# Minibinder mutations against a Nocardioidaceae polyketide cyclase

Target, a polyketide cyclase from Nocardioidaceae: MRTFTVLPGRPHTWPGMPPAARTVTEFLSRVRVTGDAAAAEQLMGTSVPAHQHLAERDETVVRTPREYAAHVRDMLEDHGPFRFEVDELLVEQDHVFVRWLQHGRLTTGGPDAPGRPLREAGSAVYHVAHGRIQEYWIQLDRLGDQLQR

Starting binder: MRNILAYLVQAYKLKNELERLYLKGKISEEDFKKLYEEIQYLMSPKDFQRYSDEELKEIFKLLRETIKKYKKQ

The predicted pose of the binder on its target:
């Protein structure tokens, strides 16, 4: 498996996929693009450090599954709906690396104004234990991908 | 097993530093693109697998030194 589009509620699968990859692909389809709180409680640990390596801030934010789902719903409100395309997925034991391209919109001028297209590349490593994401490291590419196109 | 996570975190931090330099006007777009391309290889496990740990450490050292030069403008 190399590339796929994340379909809401329909996890990507392949023959022989490792359990850690199954957890992450379910997380992408049921939580990351939907903000489903019940799914987050099934797929995430009770207290998950997110190591956010962003240009504007490099910090760790710890969230419960419900807090994470709320964070996703805020992002969807601001920039959704998302189209999320995975272009690299690698499993190393209980860690899963994912690289993606996210399409959304920039909201400008209020609720009735048309949004501008948003395209953002990102990647993360998810640590999975007991079928749940326990910790992850994430970066978002805010400039480089756009400038090279 | 290699320490893939540690390499990725280092690459993420370098990418962030490079973006901050560009936003502050301390690096040209041309130089940004060249360094960004190099860092992209380090943000992809399939790409950096061809290097030994010693080679990767040297690549990271050189990139850090290069980025430091732009910080001093």
């Amino acid at each position: 498996m190399r590339t796929f589009t994340v379909l809401p509620g329909r996890p990507h699968t392949w023959p022989g996929m490792p359990p850690a990859a199954r957890t992450v692909t379910e997380f992408l389809s049921r939580v990351r693009v939907t903000g489903d709180a019940a799914a987050a409680e099934q797929l995430m640990g009770t207290s998950v450090p997110a190591h956010q390596h962003l240009a504007e801030r490099d910090e760790t934010v710890v969230r419960t599954p419900r807090e994470y789902a709320a964070h996703v719903r805020d992002m969807l409100e601001d920039h959704g709906p998302f189209r999320f395309e995975v272009d690299e997925l690698l499993v190393e034991q209980d860690h899963v690396f994912v690289r993606w391209l996210q399409h959304g919109r920039l909201t400008t001028g209020g609720p009735d104004a048309p949004g501008r297209p948003l395209r953002e590349a990102g990647s993360a490593v998810y640590h999975v234990a007991h079928g749940r994401i326990q910790e992850y490291w994430i970066q978002l590419d805010r400039l480089g991908d756009q400038l090279q196109r | 097993m290699r320490n893939i996570l540690a390499y990725l975190v280092q690459a993420y931090k370098l990418k962030n530093e490079l973006e901050r330099l560009y936003l502050k006007g301390k690096i040209s777009e041309e130089d940004f693109k060249k360094l960004y391309e190099e860092i992209q290889y380090l943000m992809s496990p399939k790409d950096f697998q061809r290097y030994s740990d010693e080679e990767l450490k040297e690549i990271f050292k050189l990139l850090r030194e290069t980025i430091k030069k732009y910080k001093k403008q």

All structures and binding outcomes here are computed predictions, not measurements.

## Lys15→Leu

Lys15→Leu, in the binder's first helix, makes the modelled interaction much weaker than in the parent, the best design so far. Lysine hydrogen-bonds to target Gln139 and the Leu140 backbone. Leucine's side chain can do neither, which may explain why this candidate has no reliable pose.

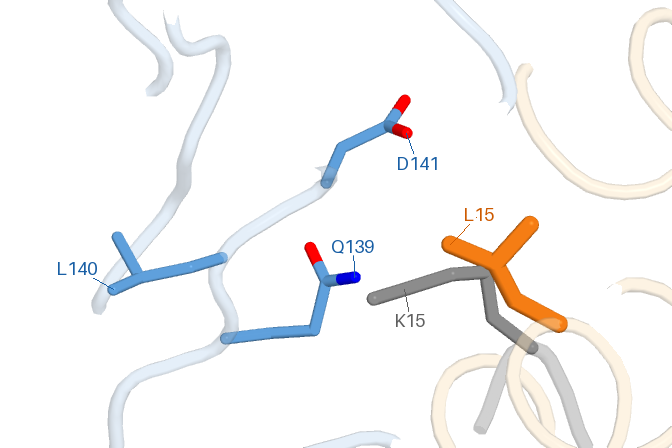
Lys15→Leu beside Gln139, Leu140 and Asp141, with the old side chain gray, the new one orange and target residues blue. Throughout, dashed lines are the polar contacts of just the one model drawn; the discussion ignores those that don't recur across predictions.

## Lys15→Asn + Arg20→Ser

With Lys15→Asn + Arg20→Ser, predicted binding is reduced. Asn15 only grazes target Gln139 and Asp141, and Ser20 loses arginine's packing and backbone hydrogen bond at target Ala55. Both replacements are polar but probably too short, and either could be responsible.

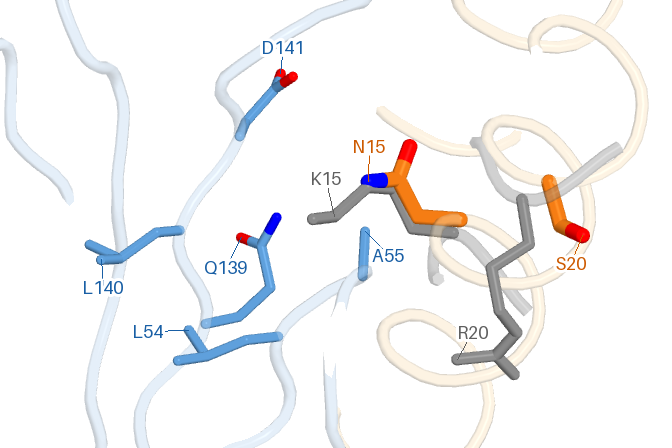
Lys15→Asn + Arg20→Ser near target Ala55, Gln139 and Leu140.

## Pro45→Arg

The predicted effect of Pro45→Arg is strongly negative. Proline, in the binder's third helix, rests on target Leu90 and Phe97. The candidate has no dependable pose, plausibly because a long, charged side chain suits this hydrophobic patch poorly.

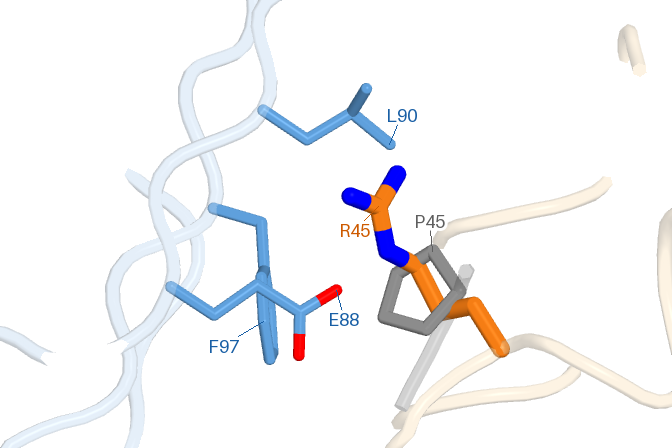
Pro45→Arg laid onto the parent's pose, beside target Glu88, Leu90 and Phe97.

## Phe32→Tyr + Tyr36→Lys

Phe32→Tyr + Tyr36→Lys, both in the second helix, is predicted to bind more weakly. Tyr32 keeps target Leu143 and Leu147 but loses Gly144. Lys36 forms a salt bridge with target Asp141, whereas tyrosine packs on Asp141, Gly144 and Gln148 and hydrogen-bonds to Asp141 and the Asp145 backbone. The charge pair apparently cannot make up for the combined losses.

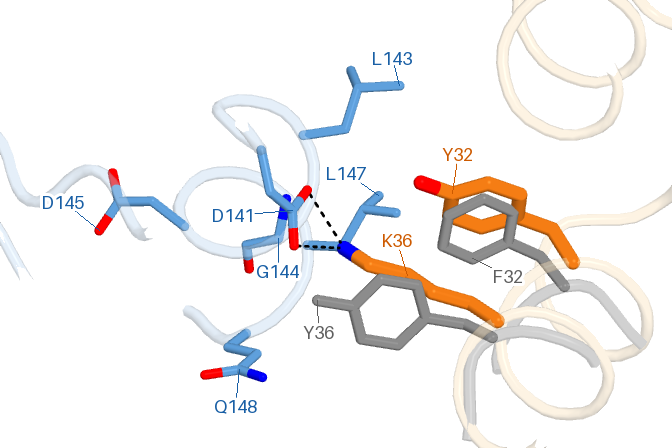
Phe32→Tyr + Tyr36→Lys against target Asp141, Leu143, Gly144, Leu147 and Gln148.

## Lys13→Asn + Lys15→Leu

For Lys13→Asn + Lys15→Leu, predicted binding is sharply reduced. No reliable pose emerges. Binder Lys13 only brushes target His53 and Asp58 in the parent, and Leu15 alone already gives this outcome, so the effect of Asn13 cannot be read.

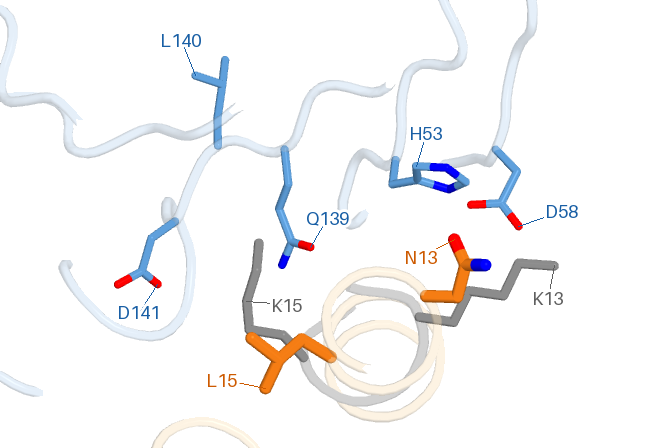
Lys13→Asn + Lys15→Leu with target His53, Asp58, Gln139 and Leu140.

## Lys15→Arg + Glu19→Asp

Lys15→Arg + Glu19→Asp leaves predicted binding essentially unchanged. Arg15 trades lysine's hydrogen bonds for a salt bridge with target Asp141. The shorter Asp19 still packs on target Ala55 and Leu143 and no longer crowds Asp141 with a like charge, but loses hydrogen bonds to the Arg142 and Leu143 backbone. Gains and losses may cancel, and the parent stays.

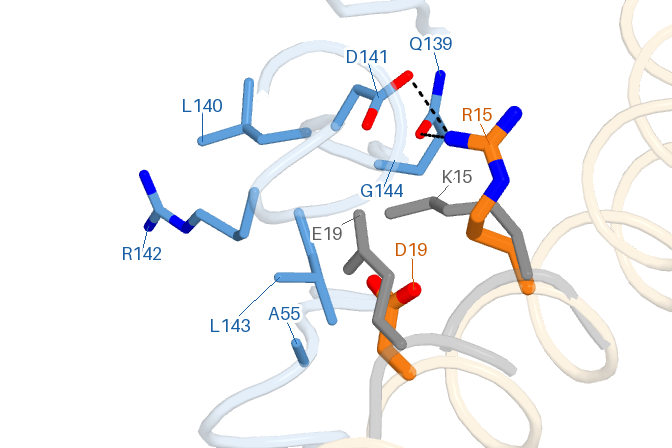
Lys15→Arg + Glu19→Asp near target Gln139, Asp141, Arg142 and Leu143.

## Leu8→Phe

With Leu8→Phe in the first helix, the modelled interaction gets weaker. Leucine packs on target Phe97, while the ring also reaches Ser123 to Val125 and Trp137 to Gln139. However, binder Tyr12 loses target His53, and binder Asn16 and Glu19 have altered hydrogen bonds, suggesting that the extra bulk disturbs how the helix sits.

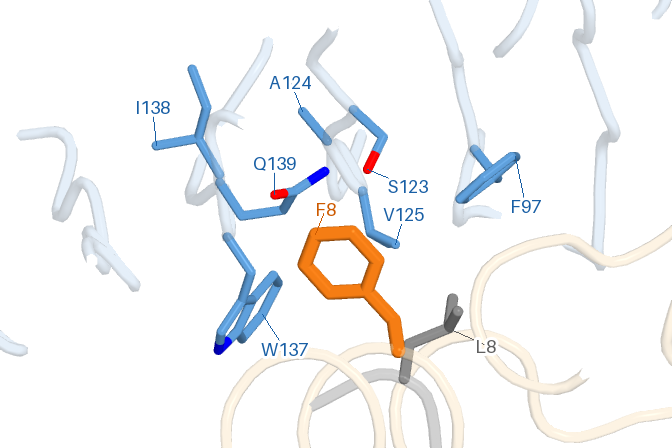
Leu8→Phe among target Phe97, Ser123, Val125 and Trp137.

## Lys33→Ile

Lys33→Ile, in the second helix, is predicted to bind more tightly. Isoleucine keeps the packing on target Leu147 while the position gives up hydrogen bonds to the Leu147 backbone and Gln148. Binder Gln40 picks up a bond to Gln148. A branched hydrocarbon probably suits Leu147 better than a flexible, charged chain does. This candidate becomes the parent.

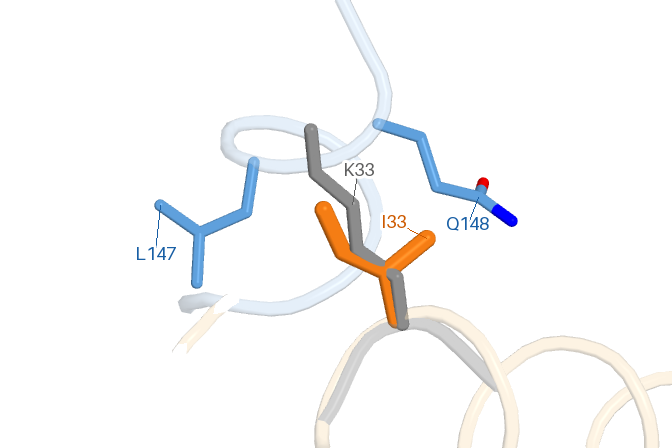
Lys33→Ile beside target Leu147 and Gln148.

## Tyr12→Met

Tyr12→Met makes the modelled interaction much weaker. In the first helix, tyrosine packs on target His53 and Gln139 and hydrogen-bonds to Ser123. Methionine touches Ser123, Ala124, Trp137 and Gln139 but loses His53 and the hydrogen bond. The site seems to prefer a rigid ring with a polar tip.

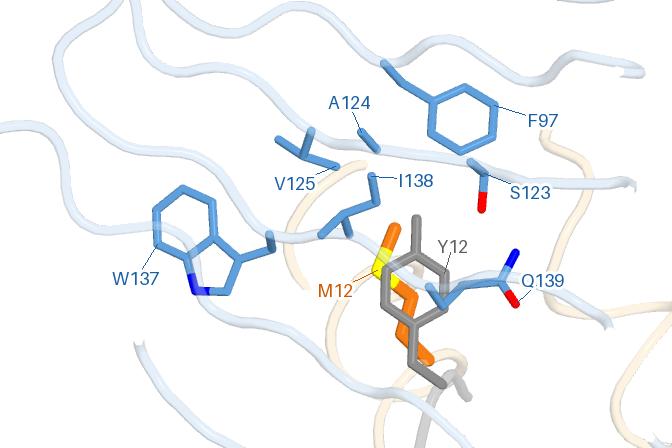
Tyr12→Met near target Ser123, Ala124, Trp137 and Gln139.

## Leu5→Ile

The predicted effect of Leu5→Ile is negative. Both side chains pack on target Val125 and Trp137, and isoleucine adds His95, so the contacts do not explain the result. Branching next to the backbone may suit the first helix less well.

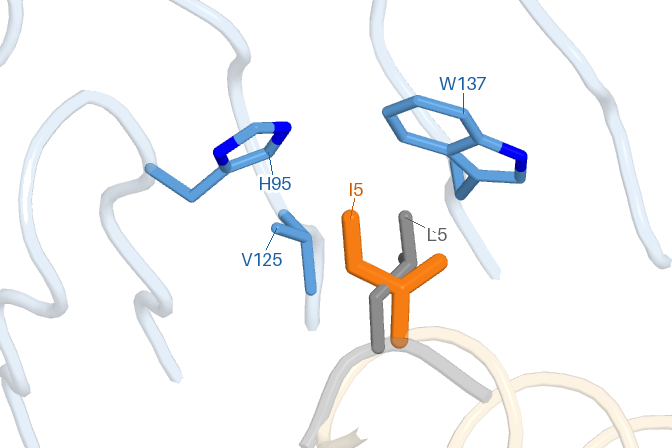
Leu5→Ile against target His95, Val125 and Trp137.

## Leu8→Phe on the Ile33 parent

On this parent, Leu8→Phe is predicted to bind much more weakly. The ring again spreads from target Phe97 across the neighbouring strands, while binder Val9 loses target Trp137 and binder Tyr12 loses His53. Its extra contacts appear to come at its neighbours' expense.

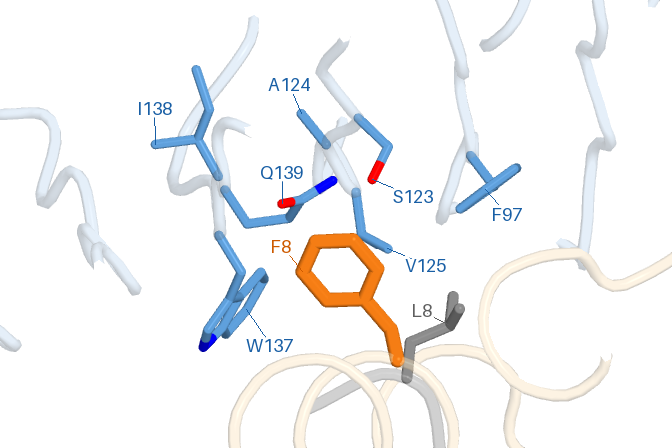
Leu8→Phe with target Phe97, Val125, Trp137 and Gln139.

## Lys15→His + Met43→Asn

Predicted binding is greatly reduced by Lys15→His + Met43→Asn. His15 keeps the hydrogen bond to target Gln139 and packs on Gln139 and Asp141, but loses the Leu140 backbone. In the second helix, Met43 lightly touches target Phe97 and Gln139, and Asn43 just reaches Phe97 and Arg99. These modest changes do not account for so large a drop, and neither mutation is isolated.

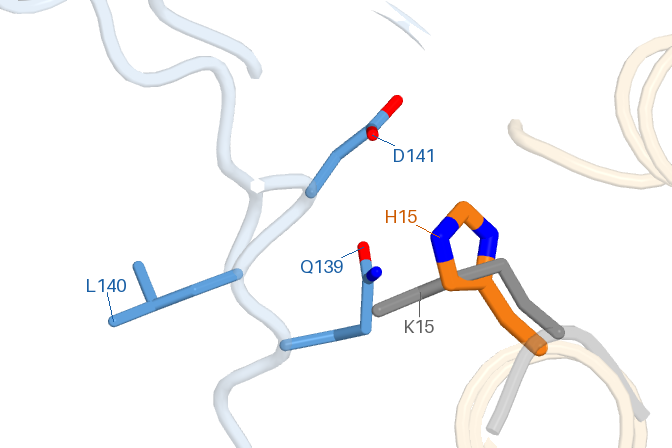
Lys15→His beside target Gln139, Leu140 and Asp141.

## Ser44→His

With Ser44→His, predicted binding is about unchanged. This binder loop position exchanges a hydrogen bond to target Glu88 for packing on Arg99, so that bond seems replaceable. The parent is kept.

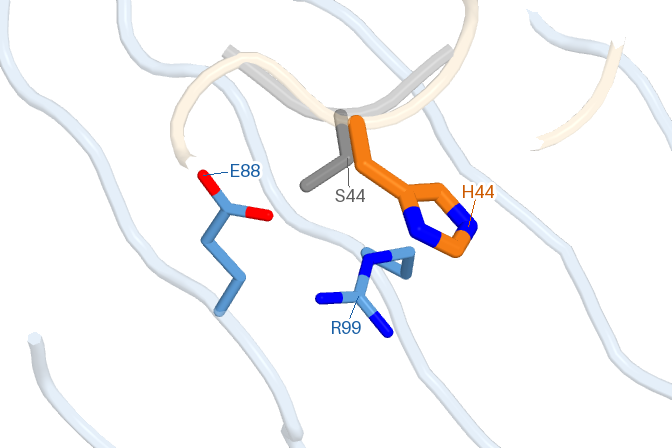
Ser44→His near target Glu88 and Arg99.

## Lys13→Arg + Tyr36→Leu

The modelled interaction gets weaker with Lys13→Arg + Tyr36→Leu. In this parent Lys13 forms a salt bridge with target Asp58, whereas arginine only skims His53. Leu36 retains target Gln148 but loses tyrosine's hydrogen bonds and its packing on Asp141 and Gly144. Either loss could matter.

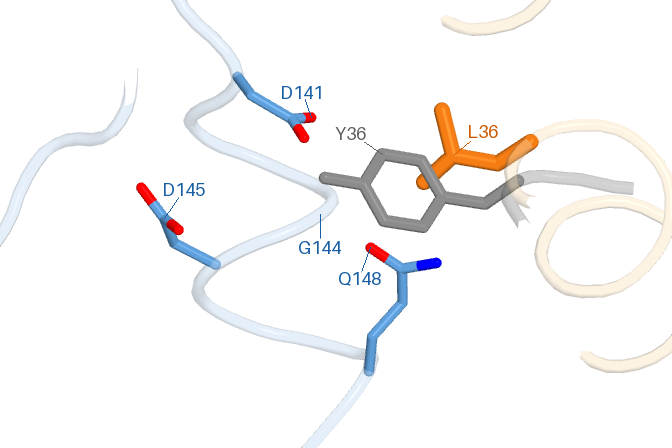
Tyr36→Leu beside target Asp141, Gly144, Asp145 and Gln148.

## Arg20→Tyr

Arg20→Tyr has a negative predicted effect. Arginine hydrogen-bonds to the backbone of target Ala55, which tyrosine hardly reaches, and binder Asn16 also loses its bond there. As with serine earlier, this suggests that the backbone is best served by a long, flexible donor.

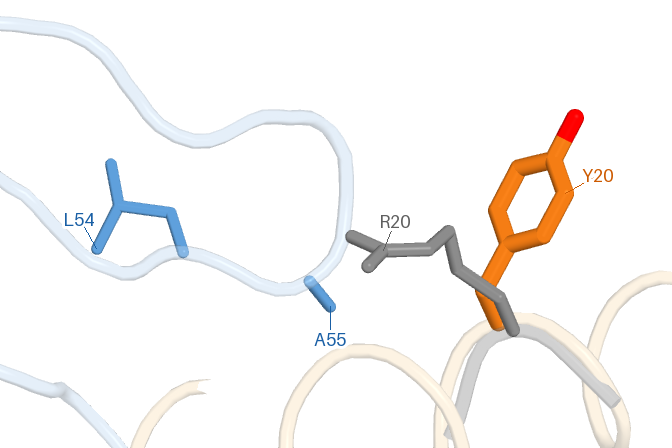
Arg20→Tyr near target Leu54 and Ala55.

## Lys15→His + Asn16→Ala

With Lys15→His + Asn16→Ala, predicted binding is improved. His15 keeps the hydrogen bond to target Gln139 and packs on Asp141, losing the Leu140 backbone. Ala16 gives up asparagine's bonds to the target His53 and Ala55 backbone but still packs on Leu54. Binder Tyr12 gains target Trp137, Ile138 and a hydrogen bond to the Ala124 backbone.

Small, helix-favouring alanine may let the helix settle better. His15 also appears in the much weaker candidate with Asn43, so its companion mutation evidently matters, but neither change here is tested alone. Both pass into the new parent.

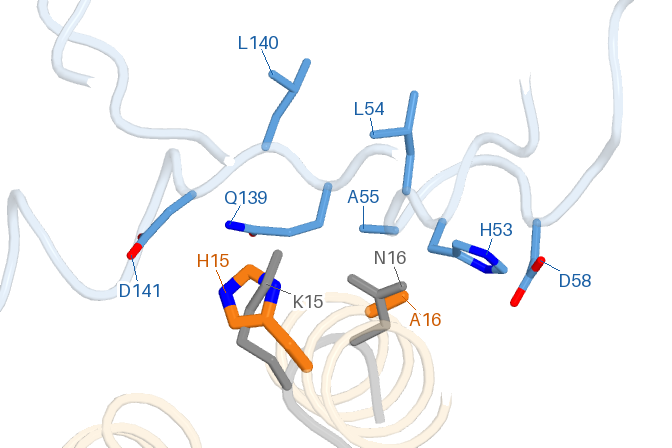
Lys15→His + Asn16→Ala with target His53, Leu54, Ala55, Gln139 and Asp141.

## Tyr12→Met on the His15/Ala16/Ile33 parent

Here Tyr12→Met is predicted to bind more weakly. Methionine preserves the packing on target His53, Ser123 and Trp137 to Gln139, but loses the hydrogen bonds to Ser123 and the Ala124 backbone. Both methionine candidates lack the Ser123 bond, pointing to a role for tyrosine's hydroxyl.

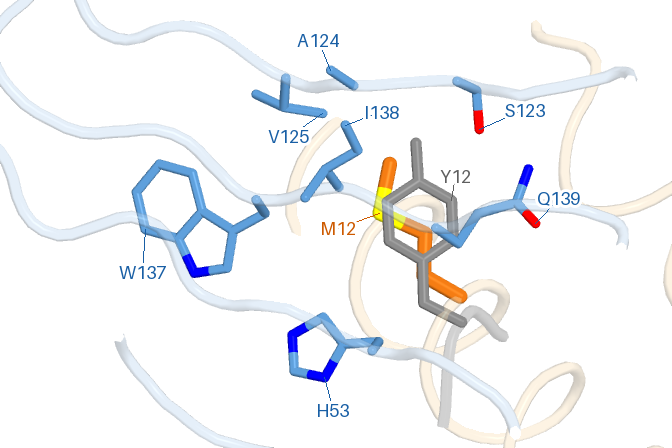
Tyr12→Met among target His53, Ser123, Ala124, Trp137 and Gln139.

## Final design

The best design carries Lys15→His + Asn16→Ala + Lys33→Ile. It has a confidently modelled interface and is predicted to bind much more tightly than the starting binder.

Final binder: MRNILAYLVQAYKLHAELERLYLKGKISEEDFIKLYEEIQYLMSPKDFQRYSDEELKEIFKLLRETIKKYKKQ

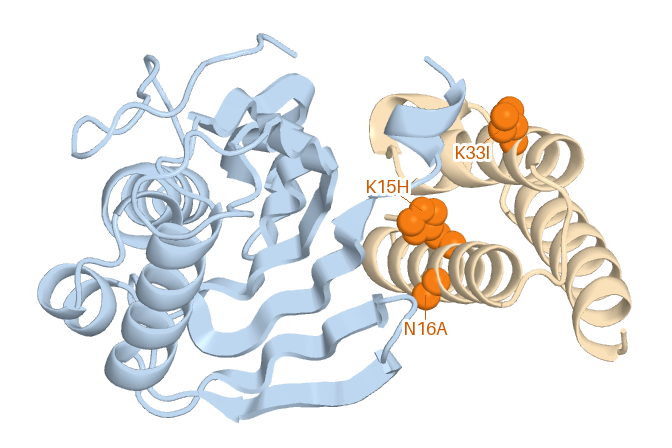
The final complex, with the target pale blue, the binder pale orange and side chains that differ from the start as orange spheres.

## What this target wants from a binder

On the target's strands, the predictions favor binder Leu5 against Val125 and Trp137, Leu8 against Phe97, and Pro45 against Leu90 and Phe97. They favor tyrosine at binder position 12, where it both packs and hydrogen-bonds to target Ser123.

Binder position 15 appears to need a polar side chain that engages target Gln139 or Asp141, with His15 plus Ala16 the best combination tried. Arg20 supplies hydrogen bonds to the target backbone at Leu54 and Ala55. Against the target helix around Leu147, the predictions favor hydrophobic Phe32 and Ile33, alongside Tyr36, which also bonds to target Asp141.

The binder substitutions to avoid, on these predictions, are Ile5, Phe8, Met12, Leu15, Tyr20 and Arg45. Replacing Tyr36 or Met43 is also suspect, though tested only in pairs. Extra contacts alone do not ensure better predicted binding, especially when neighbouring residues lose theirs.